Scientist: The target is the chaperone protein HscB from Taylorella: MNYFELLKVPQKFEIDEVELENAWREATSKVHPDRFATASASEKKVALSWASLINEAYSKLKNDATRGFYLCELNDINLNTPVSGEFLATQMLWHEQLEEYSNDKPKLRTLANEINEKKSDLIACITELIDHKADYEKAFSKLQQLQYIQKILSLIESRL

The starting binder is: SVHFSKAERERRLARIYRLIQIHRAIEKLGGKEKLEGRKKYGIDLRALFDEFLAVVESARQDQ

Backbone model:
């Protein structure tokens, strides 16, 4: 029993974002406060609890990294392995570049493009590992990289 | 004010108890162990949601 089932969307890493958003809108519409204007206090309280859970499901499934980690959890994979030293070095280099380029928007855009290419490669790799190989252990380390990449891209974009 | 028959009163009470059960199930799933709790208890979240909607619709038809 899980959030994919609650929203009636396929349990996969690769998703249709329009389908997910439509599923979320359909579910929230059924518990929207407008539907409960004359309802009992108990019904309104339960409706609010459902709305909260539906929004949490949407939030968990909309983000690629959290969706991937959730799929790992559903398959009993929650690793306590640190990121590789190679990726740690990559993280440190990207932070140095971000600091150096802080007031240089063309260089920040170039850095963001490089990181977005890595993001696309990771997503394709994770899709293959989860949706086609069911290799959640290998996917977990890739998801750690994706989560970091999402954070640094958000930081770069806040400076553009 | 509206007087409820014994049968109507019992049906309304049963509906209230079911709403309480549904609310407690959601609260149990809403804690730090949301996924683990759902797995452990075998709760079908979509079936529970649809049941809630049916309970509310039944209450509206009684009015």
């Amino acid at each position: 029993m899980n959030y994919f089932e609650l929203l009636k969307v396929p349990q996969k890493f690769e998703i249709d974002e329009v389908e997910l958003e439509n599923a979320w809108r359909e579910a929230t519409s059924k518990v929207h406060p407008d539907r409960f204007a004359t309802a009992s206090a108990s019904e309104k309280k339960v409706a609010l609890s459902w709305a909260s859970l539906i929004n949490e499901a949407y939030s968990k499934l909309k983000n690629d990294a959290t969706r991937g980690f959730y799929l790992c959890e559903l398959n009993d994979i929650n690793l306590n392995t640190p990121v590789s030293g190679e990726f740690l070095a990559t993280q440190m280099l990207w932070h140095e570049q971000l600091e150096e380029y802080s007031n240089d928007k063309p260089k920040l855009r170039t850095l963001a493009n490089e990181i977005n290419e890595k993001k696309s490669d990771l997503i394709a790799c994770i899709t293959e590992l989860i949706d086609h190989k069911a290799d959640y252990e290998k996917a977990f380390s890739k998801l750690q990289q994706l989560q970091y990449i999402q954070k640094i891209l958000s930081l770069i974009e806040s400076r553009l | 004010s509206v007087h409820f028959s014994k049968a109507e009163r019992e049906r309304r009470l049963a509906r209230i108890y079911r709403l309480i059960q549904i609310h407690r199930a959601i609260e149990k799933l809403g804690g730090k162990e949301k996924l683990e709790g759902r797995k452990k208890y075998g709760i079908d979240l979509r079936a529970l949601f649809d049941e809630f909607l049916a309970v509310v619709e039944s209450a509206r038809q009684d009015q």

Every structure and binding effect here is a computer prediction, not a measurement.

Does L35F/R46K/F49L outperform the parent sequence, our best so far? The binder's Leu35 in helix 2 and Arg46 and Phe49 in helix 3 have no reliable contacts, since the starting binder can't be placed with confidence.

Colleague: No, it is predicted to underperform. The mutant can't be placed either, so contacts offer no explanation.

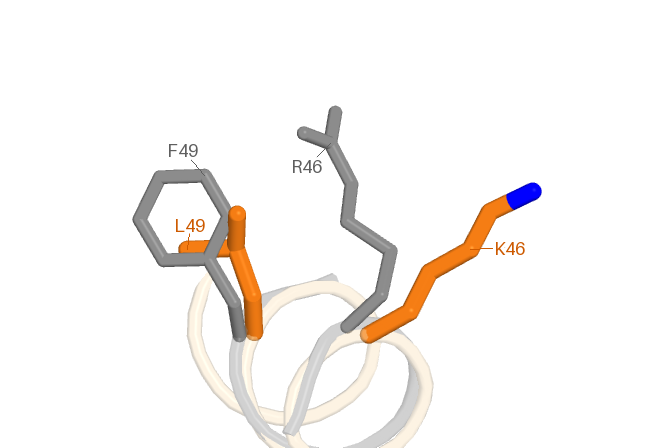
R46K and F49L, with the old binder overlaid on the new pose, old side chains gray and new ones orange; target residues, otherwise blue, are too distant to draw. Throughout, dashed lines are the polar contacts of just the one model drawn; the description keeps to bonds found in a majority of the models.

Scientist: Would ordering L35I/R46K/F52N give me a better binder? Phe52, in binder helix 3, also lacks known contacts.

Colleague: No, a worse one is predicted. Its placement remains uncertain, leaving the cause unclear.

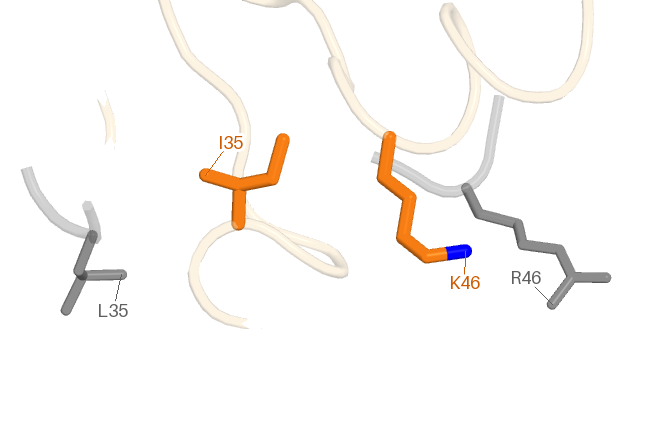
R46K and L35I, with the old binder overlaid on the new pose and no target residue near enough to draw.

Scientist: Which direction does binding move with R9Q/R24Q/F49D? That replaces Phe49 and two helix 1 arginines in the unplaced binder.

Colleague: Sharply upward in the prediction, making this the parent sequence. A defined complex emerges: Gln24 rests on target Leu53 and hydrogen-bonds to target Glu56, while Asp49 lies against and hydrogen-bonds to target Trp50. Gln9 makes no lasting contact. The new bonds or reduced positive charge may help, but no substitution is isolated.

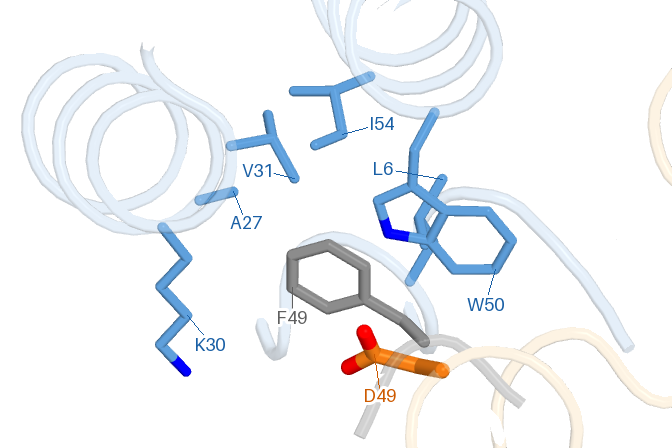
F49D beside target Leu6, Val31, Trp50 and Ile54.

Scientist: Would L35R/E36D/D49F change binding? Binder Leu35 grazes target Asp76, Glu36 has no stable partner, and Asp49 holds target Trp50.

Colleague: Yes, it is predicted to bind much more weakly, in a different pose. Phe49 nestles among target Leu6, Ala27, Lys30, Val31, Trp50 and Ile54, while binder Arg35 and Asp36 make no lasting contact. That plausible hydrophobic fit doesn't explain the loss.

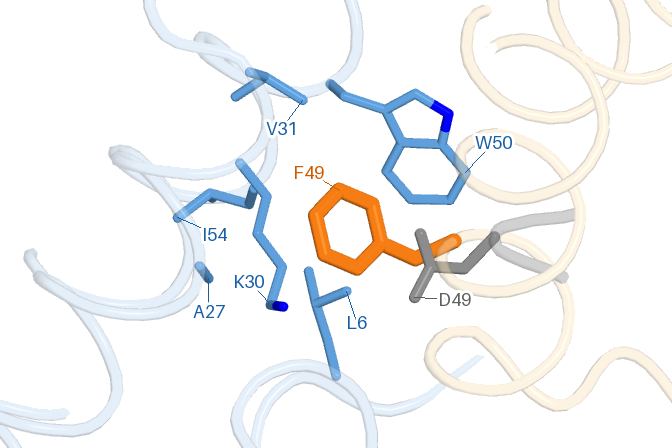
D49F among target Leu6, Lys30, Val31, Trp50 and Ile54.

Scientist: Does E10K/L13M/R38Y outperform the parent sequence? In binder helix 1, Glu10 hydrogen-bonds to target Ser42, and Leu13 lies against target Ser42, Glu43 and Val46. In helix 2, Arg38 salt-bridges target Glu73.

Colleague: No, it is predicted to underperform badly, with no dependable placement. Reversing one charge and removing another may cost anchors on both helices.

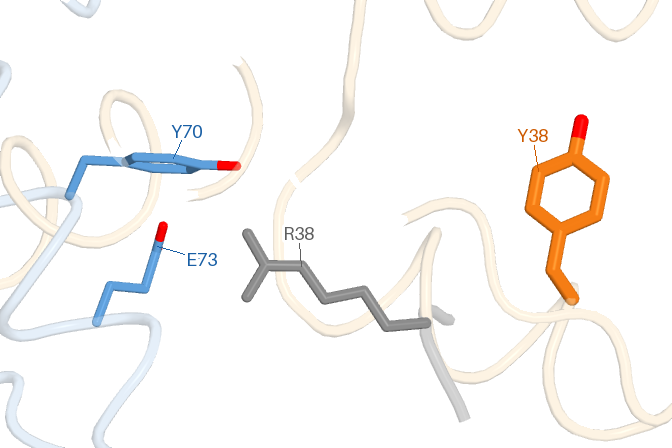
R38Y near target Tyr70 and Glu73, with the mutant overlaid on the earlier pose.

Scientist: Would ordering L35R/D49F/A54L give me a better binder? Binder Leu35 brushes target Asp76, Asp49 bonds to target Trp50, and Ala54 in helix 3 has no stable partner.

Colleague: Yes, a better one is predicted, and it becomes the parent sequence. Binder Arg35 leans on target Asp76, and Phe49 fills the largely hydrophobic patch of target Leu6, Lys30, Val31, Trp50 and Ile54. Helix 1 gains packing, though its Gln21 and Gln24 lose hydrogen bonds. The contrast with L35R/E36D/D49F points to gaining Leu54, keeping Glu36, or both. Neither holds the target, so the effect may be indirect, perhaps through helix stability.

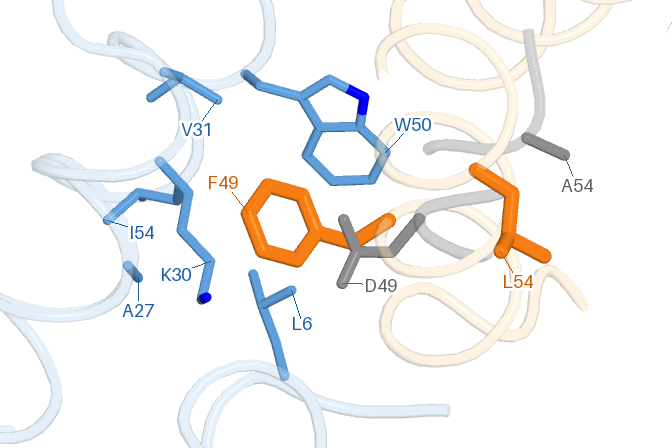
D49F and A54L, with target Leu6, Val31, Trp50 and Ile54.

Scientist: Which direction does binding move with D44S/F52I/L53M? The binder's loop residue Asp44 skims target Met1, Phe52 sits among target Val31, Phe36, Val46, Ala47 and Trp50, and Leu53 meets target Lys30.

Colleague: Steeply downward, as modelled. Ile52 retains only target Val46 and Trp50, Met53 hardly reaches target Lys30, and Ser44 stays marginal. Helix 1 loses contacts too. Isoleucine probably can't fill the ring's space.

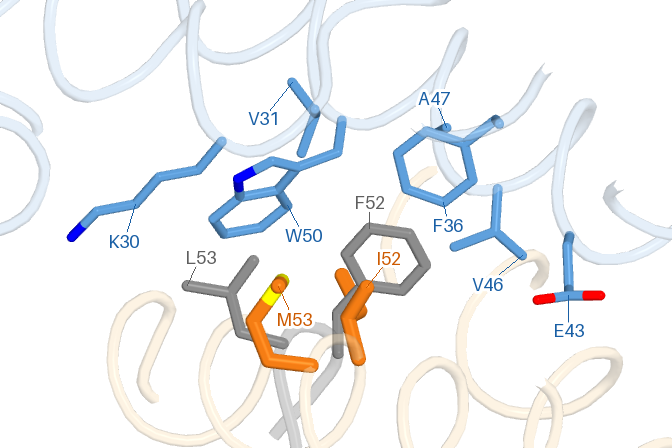
F52I and L53M near target Lys30, Val31, Phe36 and Trp50.

Scientist: Would Y17Q/I43F/F49V alter binding? Binder Tyr17 covers target Lys45, Val46 and Ser49, Ile43 in the loop grazes target Met1, and Phe49 fills its patch.

Colleague: Yes, far weaker binding is expected. Val49 reaches only target Trp50, Gln17 hydrogen-bonds to target Ser49 but loses target Val46, and Phe43 remains peripheral. New hydrogen bonds apparently can't replace the surface those rings buried.

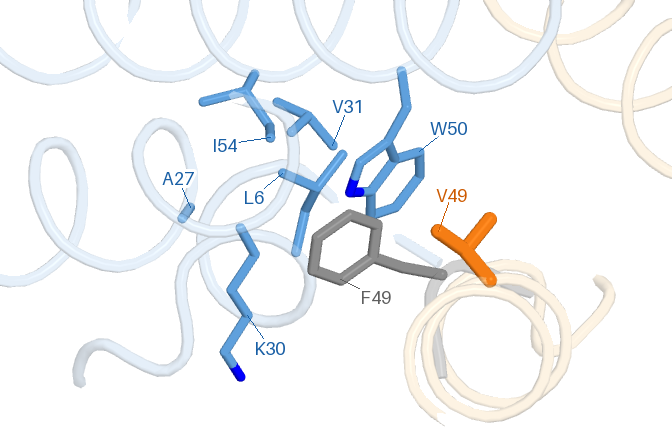
F49V beside target Leu6, Val31, Trp50 and Ile54.

Scientist: Does L13F/K34S/F49N outperform the parent sequence? Binder Leu13 touches target Ser42, Glu43 and Val46, Lys34 salt-bridges target Glu73, and Phe49 occupies the patch beside target Trp50.

Colleague: No, it falls far short in the prediction. Phe13 keeps only target Glu43, Ser34 loses the salt bridge, and Asn49 keeps only target Trp50. Lost charge pairing and a mostly vacated patch are both plausible causes.

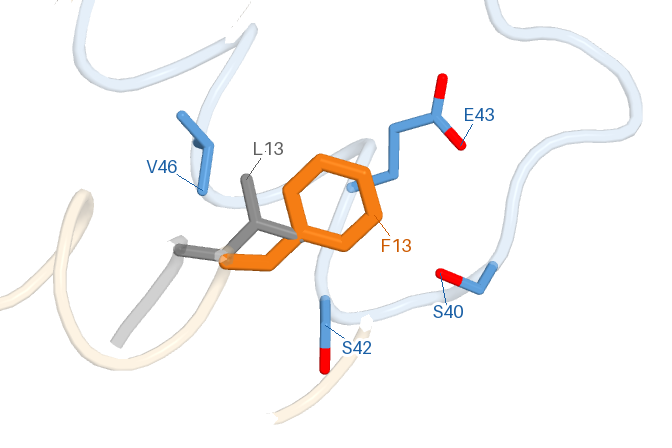
L13F near target Ser40, Ser42, Glu43 and Val46.

Scientist: Would ordering H23R/R46Q/F49I give me a better binder? Besides Phe49, that changes binder His23, which hydrogen-bonds to target Tyr3 and touches target Leu53. Binder Arg46 lies along target Glu5, Leu6 and Lys8, bonding to that leucine's backbone.

Colleague: No, a much worse one is predicted, without a trustworthy pose. Disturbing several neighboring anchors together may be too much.

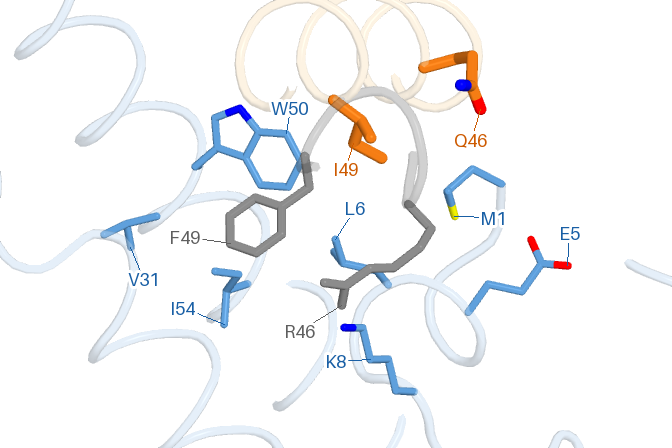
F49I and R46Q near target Glu5, Leu6, Lys8 and Trp50.

Scientist: Which direction does binding move with E10S/L45V/F49M? Binder Glu10 bonds to target Ser42, while Leu45 touches target Tyr3 and Leu6, next to Phe49's patch.

Colleague: Far downward, computationally, and the placement becomes uncertain. Valine and methionine are still hydrophobic, so size and shape may matter, though losing Glu10 could contribute.

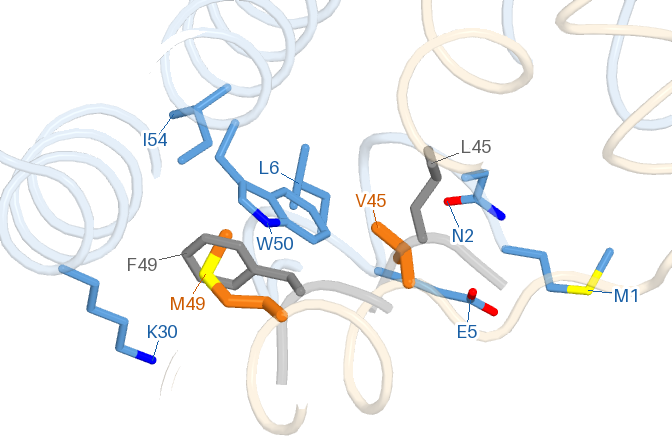
F49M and L45V near target Leu6, Lys30, Trp50 and Ile54.

Scientist: Would L13F/K34R/R60K bind any differently? Binder Leu13 meets target Ser42, Glu43 and Val46, Lys34 pairs with target Glu73, and Arg60 bonds to target Arg35's backbone despite their like charges.

Colleague: No, essentially no differently in the prediction, so the parent sequence stays. Arg34 keeps the salt bridge, Lys60 loses the backbone bond, and Phe13 touches only target Glu43. Phe13 seems tolerable here, which casts suspicion on K34S and F49N in the earlier mutant.

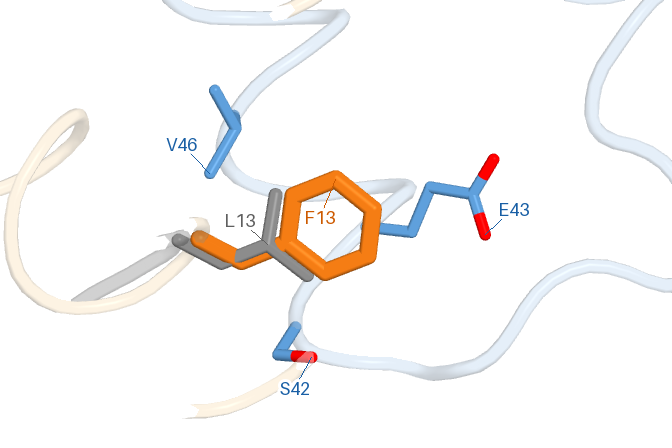
L13F beside target Ser42, Glu43 and Val46.

Scientist: Does Q21T/R38Q/L45K outperform the parent sequence? Binder Gln21 brushes target Ser49, Arg38 pairs with target Glu73, and Leu45 rests on target Tyr3 and Leu6.

Colleague: No, it is expected to underperform. Thr21 loses touch, and Gln38 trades the salt bridge for a hydrogen bond. Lys45 keeps leucine's partners and bonds to target Met1's backbone, but placing a charge against hydrophobic residues may be costly, as may neutralizing Arg38.

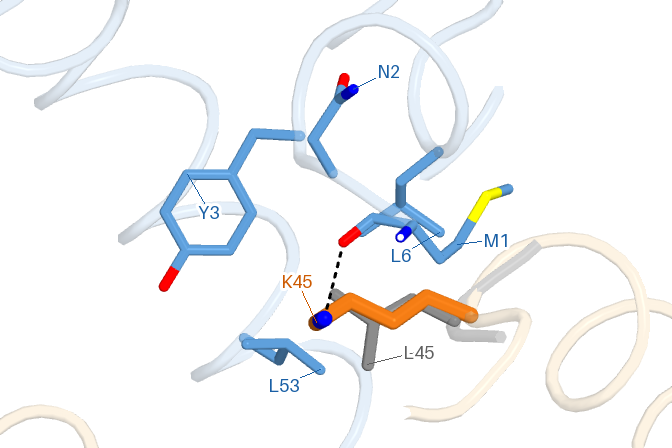
L45K near target Met1, Tyr3 and Leu6.

Scientist: Would ordering E27V/R46D/A59Y give me a better binder? Binder Glu27 sits near the like-charged target Glu73, Arg46 lies along target Glu5, Leu6 and Lys8, and Ala59 skims target Glu43.

Colleague: No, a far worse one is predicted. Asp46 salt-bridges target Lys8 but loses target Leu6, Val27 makes only glancing contacts, and Tyr59 meets target Glu43. Arginine's reach and backbone bond may outweigh tidier charge pairing.

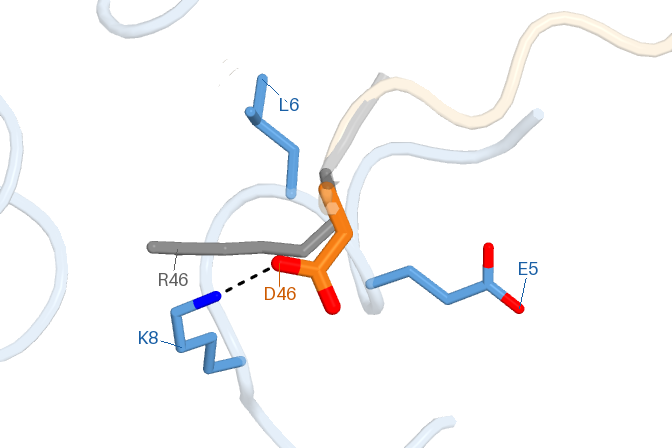
R46D beside target Glu5, Leu6 and Lys8.

Scientist: Which direction does binding move with D44G/R46G/F52A? Binder Asp44 grazes target Met1, Arg46 grips target Leu6, and Phe52 spans the pocket between target Phe36 and Trp50.

Colleague: Sharply downward, according to the prediction. Gly44 brushes target Glu5, Gly46 bonds to it through the backbone, and Ala52 keeps only target Trp50. The pocket is probably underfilled, and glycines may loosen the start of helix 3.

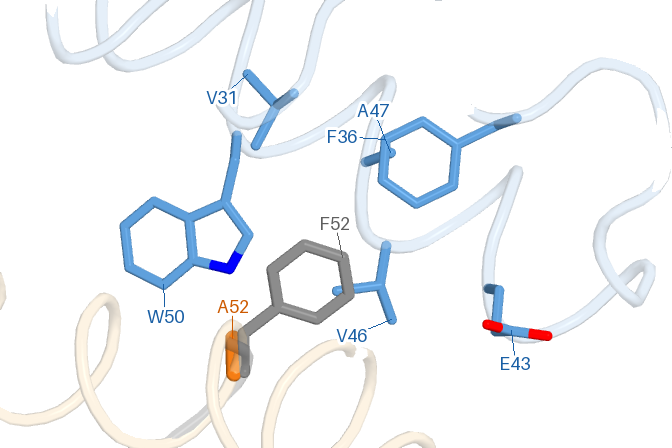
F52A among target Val31, Phe36, Val46 and Trp50.

Scientist: Would E10D/I20N/F49M change binding? Binder Glu10 bonds to target Ser42, Ile20 lies on target Ser49 and Trp50, and Phe49 also meets that tryptophan.

Colleague: Yes, it is modelled as much weaker and can't be reliably placed. Losing hydrophobic cover around target Trp50 is a plausible cause, though both Met49 mutants also alter Glu10.

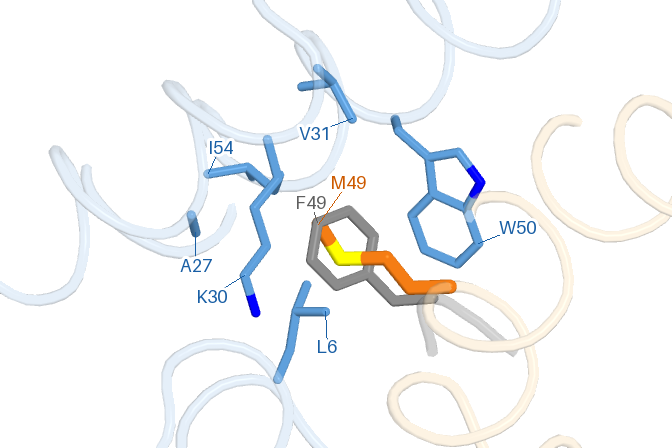
F49M near target Leu6, Val31, Trp50 and Ile54.

Scientist: Does Y17T/V56Y/Q63Y outperform the parent sequence? Binder Tyr17 covers target Lys45, Val46 and Ser49, Val56 touches target Phe36, and the terminal Gln63 skims target Thr38.

Colleague: No, it underperforms in the prediction. Thr17 scarcely reaches the target, and Tyr63 has no lasting contact. Tyr56 adds target Glu43 and bonds to target Arg35's backbone, while binder Arg60 loses its bond there. Those additions may not repay the loss of Tyr17.

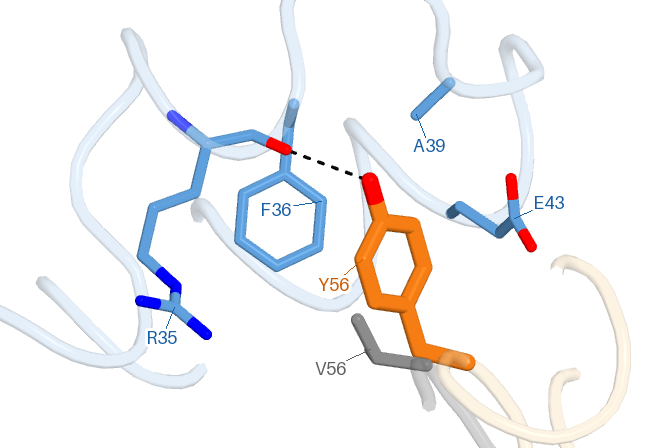
V56Y near target Arg35, Phe36, Ala39 and Glu43.

Scientist: Would ordering I43V/F52L/R60W give me a better binder? Binder Ile43 brushes target Met1, Phe52 fills its pocket, and Arg60 bonds to target Arg35's backbone.

Colleague: No, a much worse one is expected. Val43 stays marginal, and Trp60 lies on target Arg35 and Phe36 without that bond. Leu52, like isoleucine, retains only target Val46 and Trp50, again suggesting that the pocket needs the ring.

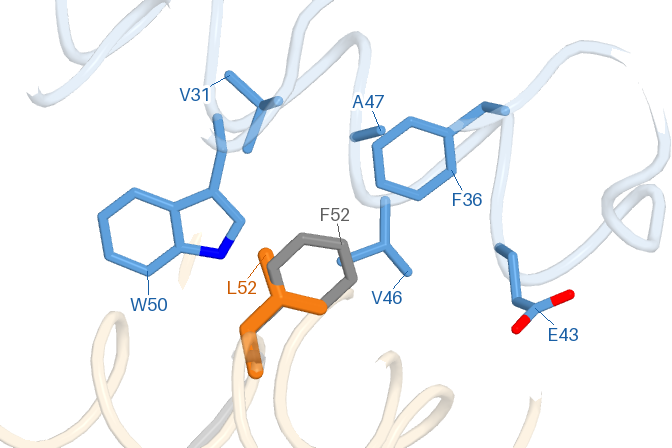
F52L among target Val31, Phe36, Val46 and Trp50.

Scientist: Which direction does binding move with E27I/R60E/Q63L? Binder Glu27 and Arg60 sit near like charges, target Glu73 and Arg35 respectively, and Gln63 grazes target Thr38.

Colleague: Steeply downward, as predicted. Glu60 salt-bridges target Arg35, while Ile27 and Leu63 find no stable partners. The pose shifts, and binder Glu10 and Leu13 lose target Ser42. The new charge pair may come at the expense of the overall fit.

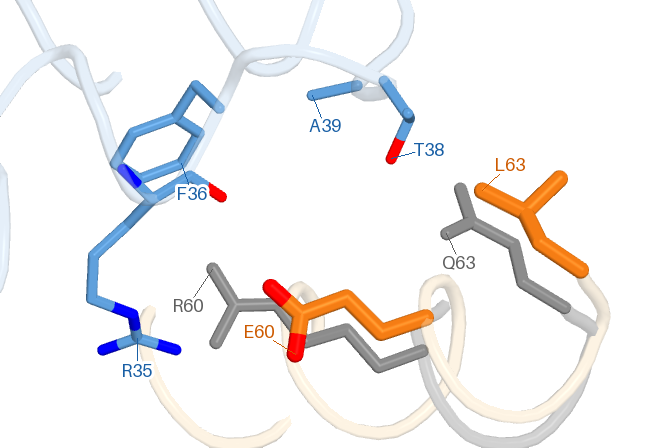
R60E and Q63L near target Arg35, Phe36, Thr38 and Ala39.

Scientist: Which design is best overall?

Colleague: The one carrying R9Q/R24Q/L35R/A54L, with Phe49 restored, is predicted to bind far better than the start, with a well-defined interface: SVHFSKAEQERRLARIYRLIQIHQAIEKLGGKEKREGRKKYGIDLRALFDEFLLVVESARQDQ

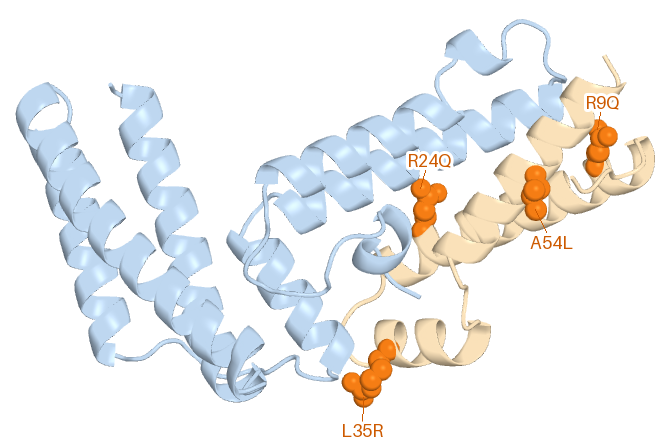
The final complex, with the target pale blue, the binder pale orange and side chains differing from the start as orange spheres.

Scientist: What does this target want from a binder?

Colleague: With the caveat that substitutions always came in groups, the predictions favor hydrophobic cover around target Trp50. Binder Phe49 fills the patch toward target Leu6 and Ile54, and Phe52 the pocket toward target Phe36. Phe49 alone isn't enough, since the start has it too. The binder's Ile16, Ile20, Leu45, Leu48, Leu53 and Val56 extend that cover, with Tyr17 and either leucine or phenylalanine at 13 over the helix bearing target Val46.

Around the edge, they favor positive side chains at binder positions 34 and 38 for target Glu73, and Arg46 reaching target Leu6's backbone. Binder Glu10 and His23 supply hydrogen bonds, and position 60 accepts arginine or lysine. Keep the binder's Gln9, Gln24, Arg35, Glu36 and Leu54, although their separate roles are unresolved.

In this design, the predictions argue against shrinking the aromatic residues, making the hydrophobic face polar, or reversing binder Arg46 or Arg60 merely to gain a salt bridge.